The site on this nitroreductase family deazaflavin-dependent oxidoreductase from Gordonia mangrovi poses a mixed chemical problem. Leucines, valines and aromatic rings lie among arginines, lysines and backbone polar groups, so a binder has to cover greasy surface without stranding charges or hydrogen-bonding groups. Our candidate is a 64-residue minibinder made of a helix and four strands.

Target: MKMQEAANRVVRVLLATPGLHRVVSGRLITLYVVGGKSGRRYSLPVAYTRLESTLLIGTPFGWSRNLHSGSRVEVRLHGHRLPADVQAFADEADVVAHYAAICRDNPQFAKFNQIGLDPNGNPVTADLHAAWRAGARTFRLTPR

Starting binder: MTEEELFLLLFKFESIEAKLIEEAEEKGEDPYVESEDNGYIFKTEEYKLYFDLDEAELKIERRR

Backbone model:
């Protein structure tokens, strides 16, 4: 009963800019992840940063823990569904370096993750390490 | 709406969906119906989360 009342929320947010999804789709990829316990498929849109020939993703959230190096994930990129090879990174040095690149590419990512930027757009090093301690992981996806 | 506002909504959507996925995995709930052409839909027995790219909407609704 109490849990039903807590789950009885309705939140509406309107994105009123025509054609905005086309602009964002050049910086957004859909991942089709599989639950490790259930085998169920979940889809979620995430922002990506291009790193050489790969797509770099950073997240602190648990949905990513099922993406392992050497595995393959189905993605939707620019409207096309295709497989992508996964490299997963959890080491502090790797994640911090990747998060720095993502923050320079997308200041809103930095803002949302509480990572400060100096006047030149470079992320504050201590904040990057704090993000890693809080569970941040990164992934390089290679579409096939 | 600005690109800044859109990314805020995108990151908020990811955070909410991540929590819902975690809860669904713990409860053994049946999965959701996904819309690929114009948006993202995630459903549990209790509520529906969707991000409609064509209508530029992000909504969380209770199903029951």
């Amino acid at each position: 009963m109490k849990m039903q009342e807590a789950a009885n929320r309705v939140v509406r947010v309107l994105l009123a800019t025509p054609g905005l999804h086309r602009v964002v789709s050049g910086r957004l990829i859909t991942l089709y992840v599989v639950g490790g316990k259930s085998g169920r498929r979940y889809s979620l849109p995430v922002a990506y940063t291009r790193l050489e020939s790969t797509l770099l993703i950073g997240t602190p959230f648990g949905w990513s823990r099922n993406l392992h190096s050497g595995s393959r994930v189905e993605v939707r990129l620019h409207g096309h569904r295709l497989p992508a090879d996964v490299q997963a990174f959890a080491d502090e040095a790797d994640v911090v370096a990747h998060y720095a690149a993502i923050c320079r590419d997308n200041p809103q990512f930095a803002k949302f993750n509480q990572i400060g930027l100096d006047p030149n757009g470079n992320p504050v090093t201590a904040d990057l390490h704090a993000a890693w301690r809080a569970g941040a992981r990164t992934f390089r996806l290679t579409p096939r | 709406m600005t690109e800044e506002e859109l990314f805020l909504l995108l990151f908020k959507f990811e955070s909410i969906e991540a929590k819902l996925i975690e809860e669904a995995e713990e409860k053994g709930e049946d999965p959701y119906v996904e819309s690929e052409d114009n948006g993202y839909i995630f459903k549990t027995e209790e509520y529906k989360l969707y991000f409609d790219l064509d209508e530029a909407e992000l909504k969380i609704e209770r199903r029951r």

Every structure here, and every gain, loss or tie, is computed rather than measured. Each design mutates the best binder so far, called the parent.

## Design 1

Q: Tighter or looser binding after Phe13 to Gln, Glu25 to Gln and Leu58 to Ile?

A: Looser, by prediction, with no reliable pose. In the parent, helix residue Glu25 hydrogen-bonds to the target's Ser38, Tyr42 and the backbone of Lys37 and Ser38. Neutral Gln may suit these donors less well. Phe13 has no steady partner and Leu58 pairs through its backbone, but neither can be cleared of blame.

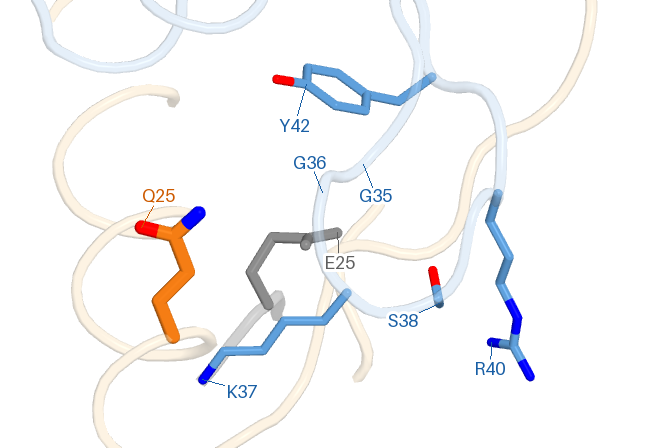
Glu25 to Gln near the target's Lys37, Ser38 and Tyr42, with the old side chain gray, the new one orange and target residues blue. The close-ups each come from a single predicted structure, whose polar contacts are dashed; the discussion ignores those that don't recur across predictions.

## Design 2

Q: What verdict would you give Glu3 to Ser, Glu29 to Leu and Ala56 to Tyr?

A: Unfavourable; predicted binding goes down, and the pose is uncertain. Ser cannot replace Glu3's salt bridge to the target's Arg27, which is one possible cause. Glu29 and Ala56 only graze the target's Arg40 and Leu15, respectively.

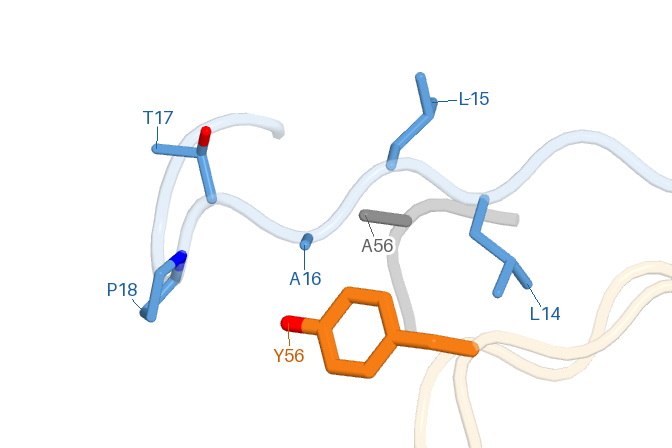
Ala56 to Tyr, overlaid on the parent's pose, near the target's Leu14 and Leu15.

## Design 3

Q: Is Lys12 to Phe worth it?

A: Probably not; binding is predicted to fall. Helix residue Lys12 brushes the target's Phe112, where another ring might seem welcome. No dependable pose emerges, though, and the contacts don't explain the loss.

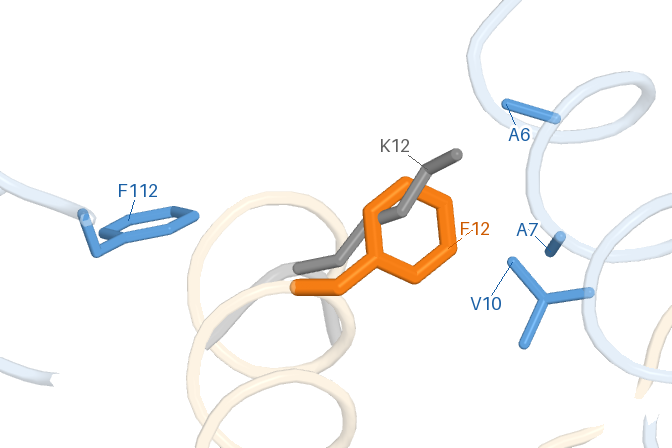
Lys12 to Phe near the target's Val10 and Phe112.

## Design 4

Q: Would you expect Phe13 to Val, Glu25 to Asp and Phe51 to Met to loosen the hold?

A: Yes, the computed hold loosens, and the placement is doubtful. Asp keeps Glu25's charge but is a carbon shorter, perhaps too short for the target's loop around Ser38. Both phenylalanines have little target contact, though replacing them could affect the binder's fold.

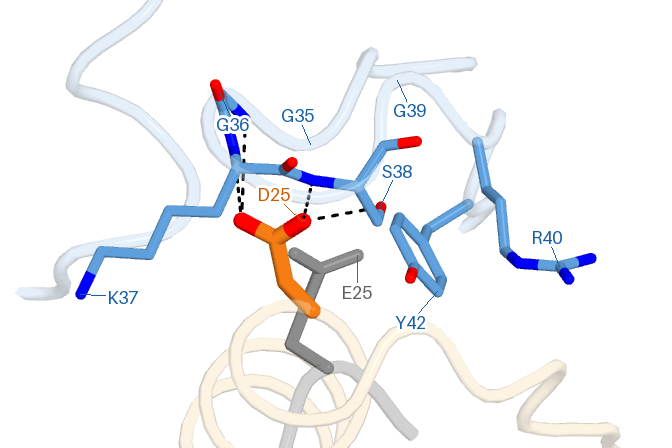
Glu25 to Asp near the target's Lys37, Ser38 and Tyr42.

## Design 5

Q: What's Ala56 to Val likely to do to binding?

A: Likely nothing, the prediction says. On the last strand, Val rests against the target's Leu15, which Ala only skims. The pose shifts, and the binder's Asp37 gains a salt bridge to the target's Arg76 while Glu4 loses its bridge to the target's Lys111. These changes may cancel, and the parent stays.

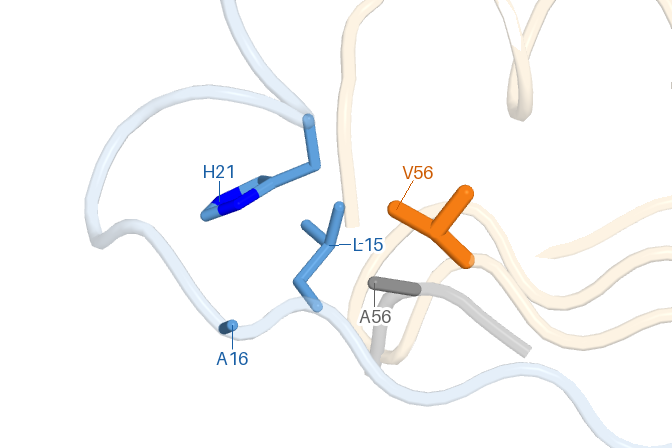
Ala56 to Val beside the target's Leu15.

## Design 6

Q: How does Ser15 to Ala change binding?

A: It leaves predicted binding about as is. Either small helix residue sits against the target's Phe61, suggesting the hydroxyl is dispensable. The pose moves and the binder's Glu26 finds a salt bridge to the target's Lys37, without net benefit. Ser15 stays.

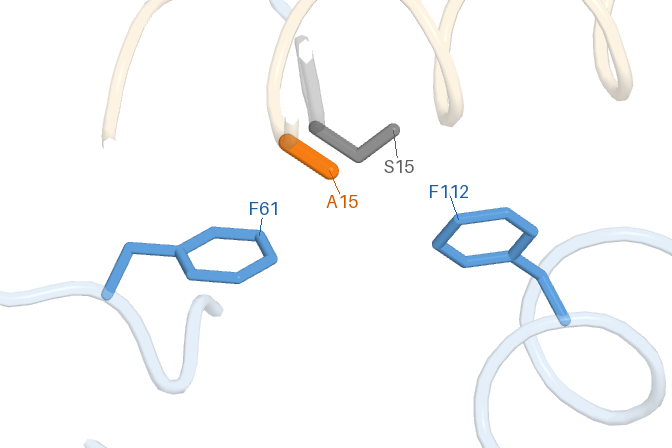
Ser15 to Ala near the target's Phe61 and Phe112.

## Design 7

Q: Tighter or looser after Glu4 to Asn, Phe13 to Val and Ile60 to Val?

A: Looser in the model, which cannot place the binder with confidence. Asn removes the charge Glu4 offers the target's Lys111. Ile60 lies against the target's Val11 and pairs with its backbone, and Val offers less surface there. The three effects cannot be separated.

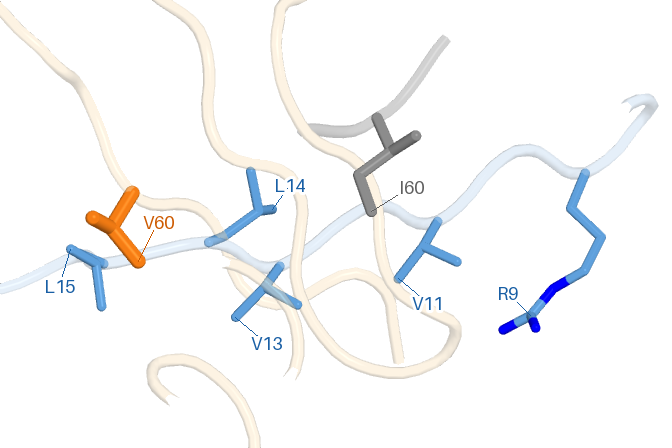
Ile60 to Val, overlaid on the parent's pose, near the target's Val11 and Val13.

## Design 8

Q: What's the verdict on Glu4 to Gln?

A: Neutral; predicted binding is flat, though the pose is unreliable. Near the start of the helix, Glu4 touches the target's Gln108 and forms a salt bridge with Lys111. A tie without the charge tentatively suggests this bridge adds little. The parent stays.

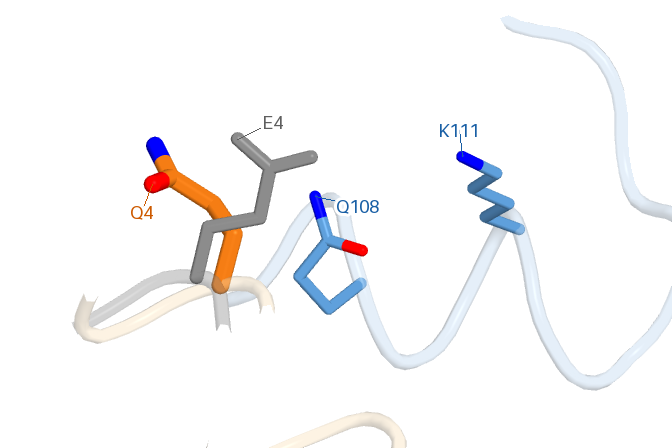
Glu4 to Gln near the target's Gln108 and Lys111.

## Design 9

Q: Are Glu14 to Asp, Glu26 to Phe and Gly28 to Ala worth making?

A: Probably not; expected binding drops, with no trustworthy pose. From mid-helix, Glu14 touches the target's Val46 and Phe61 and hydrogen-bonds to Thr59 and Trp63. Asp may fall short of them. The other two positions hardly meet the target, although losing a loop glycine could strain the binder.

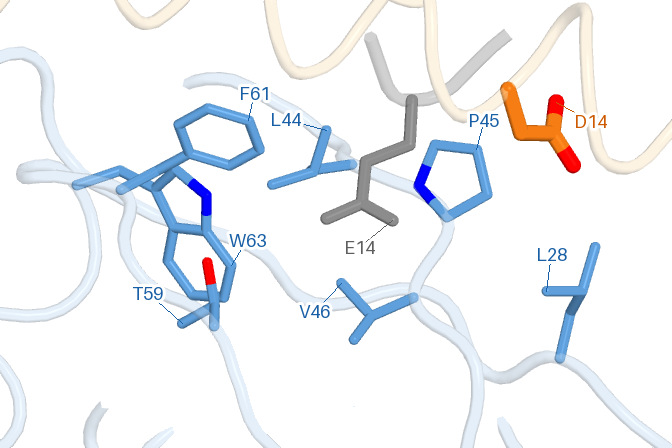
Glu14 to Asp near the target's Val46, Thr59, Phe61 and Trp63.

## Design 10

Q: Would you expect Glu25 to Lys, Glu36 to Trp and Leu53 to Arg to weaken the grip?

A: Yes, the predicted grip weakens, and the pose is unresolved. Lys brings a positive charge to the target's loop donors that Glu25 satisfies, a plausible mismatch. Glu36 just reaches the target's Tyr32 and Leu53 has no steady partner, but both may contribute.

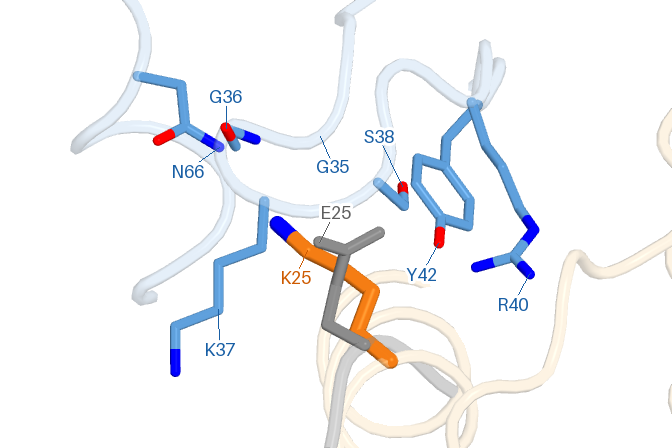
Glu25 to Lys, overlaid on the parent's pose, near the target's Lys37, Ser38 and Tyr42.

## Design 11

Q: What's Val33 to Thr likely to do?

A: Likely enhance binding, and by a large predicted margin. On the first strand, Val33 has no lasting target contact. Thr meets the target's Tyr42 and hydrogen-bonds to the backbone of Ser43. It keeps Val's strand-friendly branching while adding a hydroxyl, which plausibly suits an exposed strand edge.

The pose also shifts: the binder's Phe7 reaches the target's Val24, and Glu14 reaches the target's Pro45 and the backbone of Ala47. This design becomes the parent.

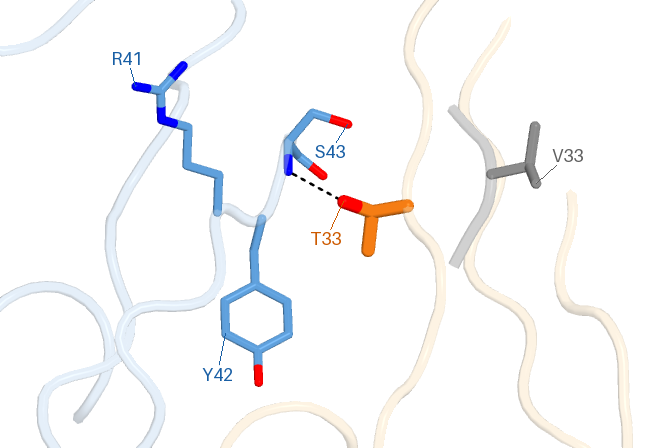
Val33 to Thr near the target's Tyr42 and Ser43, with the old binder overlaid on the new pose.

## Design 12

Q: How do Asp30 to Gly, Leu58 to Arg and Ile60 to Met change binding?

A: They erode predicted binding severely and leave no convincing pose. Gly deletes loop residue Asp30's salt bridge to the target's Arg40. Leu58 and Ile60 now only skirt the target, but Arg58 would add positive charge near its Arg12. Either electrostatic change could matter.

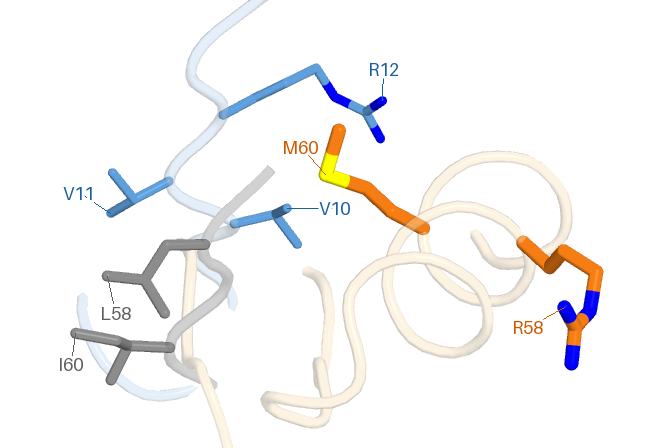
Ile60 to Met and Leu58 to Arg, overlaid on the parent's pose, near the target's Val10, Val11 and Arg12.

## Design 13

Q: Tighter or looser after Glu4 to Pro?

A: Neither, really, as modelled. Pro, often tolerated in a helix's first turn, keeps contact with the target's Gln108 but gives up the bridge to Lys111. Elsewhere, contacts with the target's Arg76 and Leu15 are lost. Again the charge looks optional, and the parent stays.

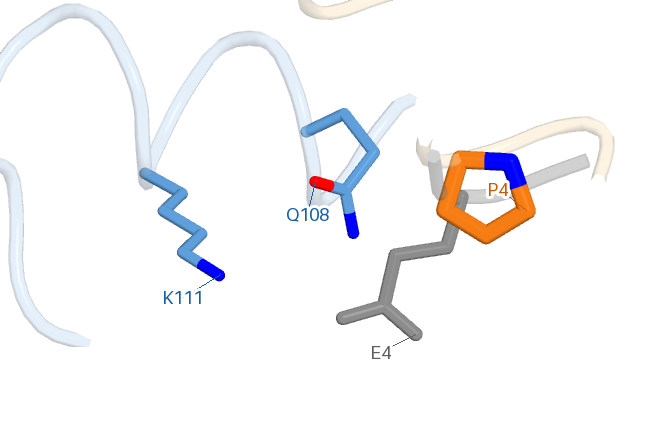
Glu4 to Pro near the target's Gln108 and Lys111.

## Design 14

Q: What verdict for Ala18 to Val, Glu25 to Gln and Glu36 to Tyr?

A: Strongly unfavourable; predicted binding plunges, and the pose is uncertain. Val adds bulk where Ala18 meets the target's Phe61, while Gln again neutralises Glu25. Glu36 bonds to the target's Arg76 through its backbone, which Tyr could in principle still do. No single culprit is established.

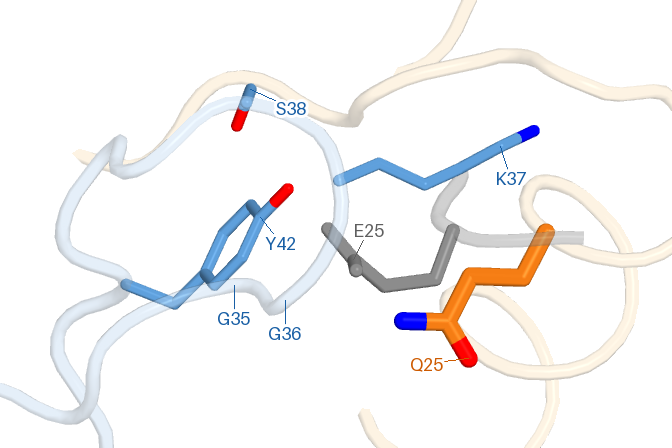
Glu25 to Gln near the target's Lys37, Ser38 and Tyr42.

## Design 15

Q: Is it worth trying Phe7 to Met, Phe13 to Tyr and Glu57 to Ala?

A: Probably not; computed binding declines. Met7 keeps the target's Arg27 and Gln108 but loses Val24. Tyr13 keeps the target's Pro45 and adds Val10, while Ala57 forfeits a salt bridge to the target's Arg12. In the shifted pose, the binder's Glu3 also loses its bridge to Arg27. These losses may outweigh the new packing.

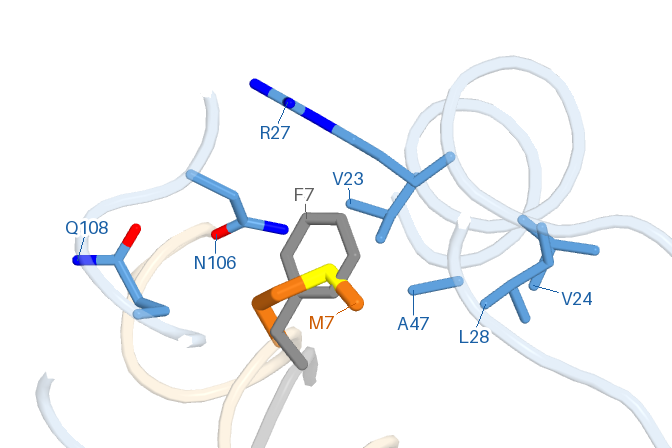
Phe7 to Met near the target's Val24, Arg27 and Gln108.

## Design 16

Q: Would you expect Ala18 to Gln to loosen the hold?

A: Yes, it is predicted to loosen. Gln still touches the target's Phe61 and adds a hydrogen bond to the backbone of Trp63. However, contacts elsewhere rearrange: the binder's Phe7, Leu8 and Glu14 lose the target's Val24, Phe112 and Pro45, respectively, while others form around the target's Ala47. The longer side chain may disturb how the helix sits.

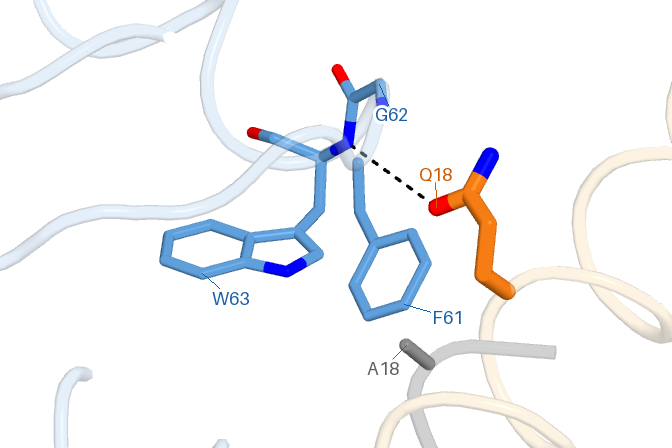
Ala18 to Gln near the target's Phe61, Gly62 and Trp63.

## Design 17

Q: What are Ala18 to Ser, Pro31 to Ala and Ser35 to Asp likely to do?

A: Likely enhance binding greatly, according to the prediction. Ser18 stays against the target's Phe61 and hydrogen-bonds to Trp63 with little added bulk. In the loop, Ala31 trades Pro's contact with the target's Tyr42 for a backbone hydrogen bond to Arg40.

On the first strand, Ser35 hydrogen-bonds to the target's Tyr32 and Arg76. Asp instead forms salt bridges with Arg76 and Arg81 and hydrogen bonds with Tyr32 and Ser43, a natural fit for a carboxylate. The binder's Glu14 and Glu34 lose some contacts. All three mutations carry forward, and none can claim the gain alone.

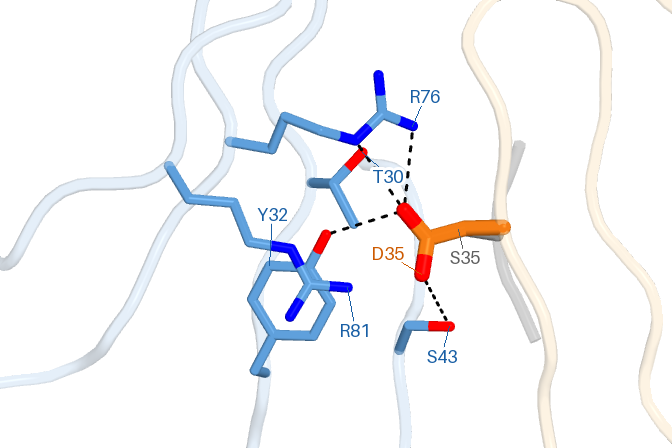
Ser35 to Asp near the target's Tyr32, Ser43, Arg76 and Arg81.

## What this target wants

Design 17 is the best overall, with a confidently modelled interface and predicted binding far above the start. It carries Ser18, Ala31, Thr33 and Asp35.

Final binder: MTEEELFLLLFKFESIESKLIEEAEEKGEDAYTEDEDNGYIFKTEEYKLYFDLDEAELKIERRR

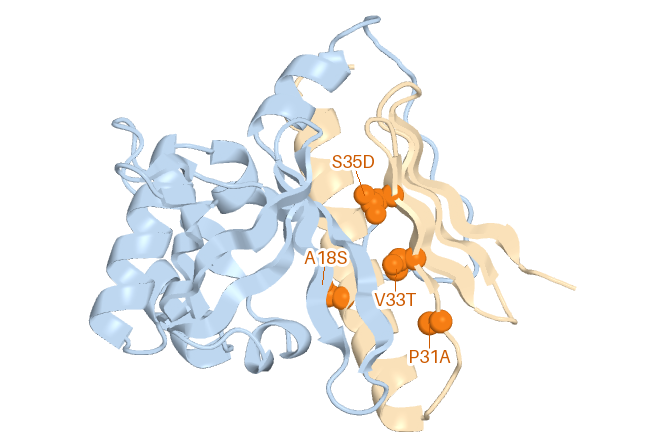
The final complex, with the target pale blue, the binder pale orange and side chains that differ from the start as orange spheres.

The predictions favor a hydrophobic helix face, with the binder's Leu6, Phe7, Leu10 and Phe11 covering the target's Leu20, Val24, Leu28, Phe109 and Phe112, though most of these positions go untested. The clearest single lesson is Thr at binder position 33, whose hydroxyl suits the target's strand at Ser43.

They also favor acids facing basic or donor-rich spots: the binder's Glu25 at the target's Ser38 loop, Asp35 at Arg76 and Arg81, and Glu3, Asp30 and Glu57 at Arg27, Arg40 and Arg12. Binder position 18 appears to want a small residue, such as Ser. Support for these acids and for Ser comes from combined mutations, so it is less direct.

The predictions argue against Phe at binder position 12, Gln at 18 and, more tentatively, shortening Glu14 or replacing Glu25. Positions 4, 15 and 56 tolerate some substitutions, but those bring no predicted gain.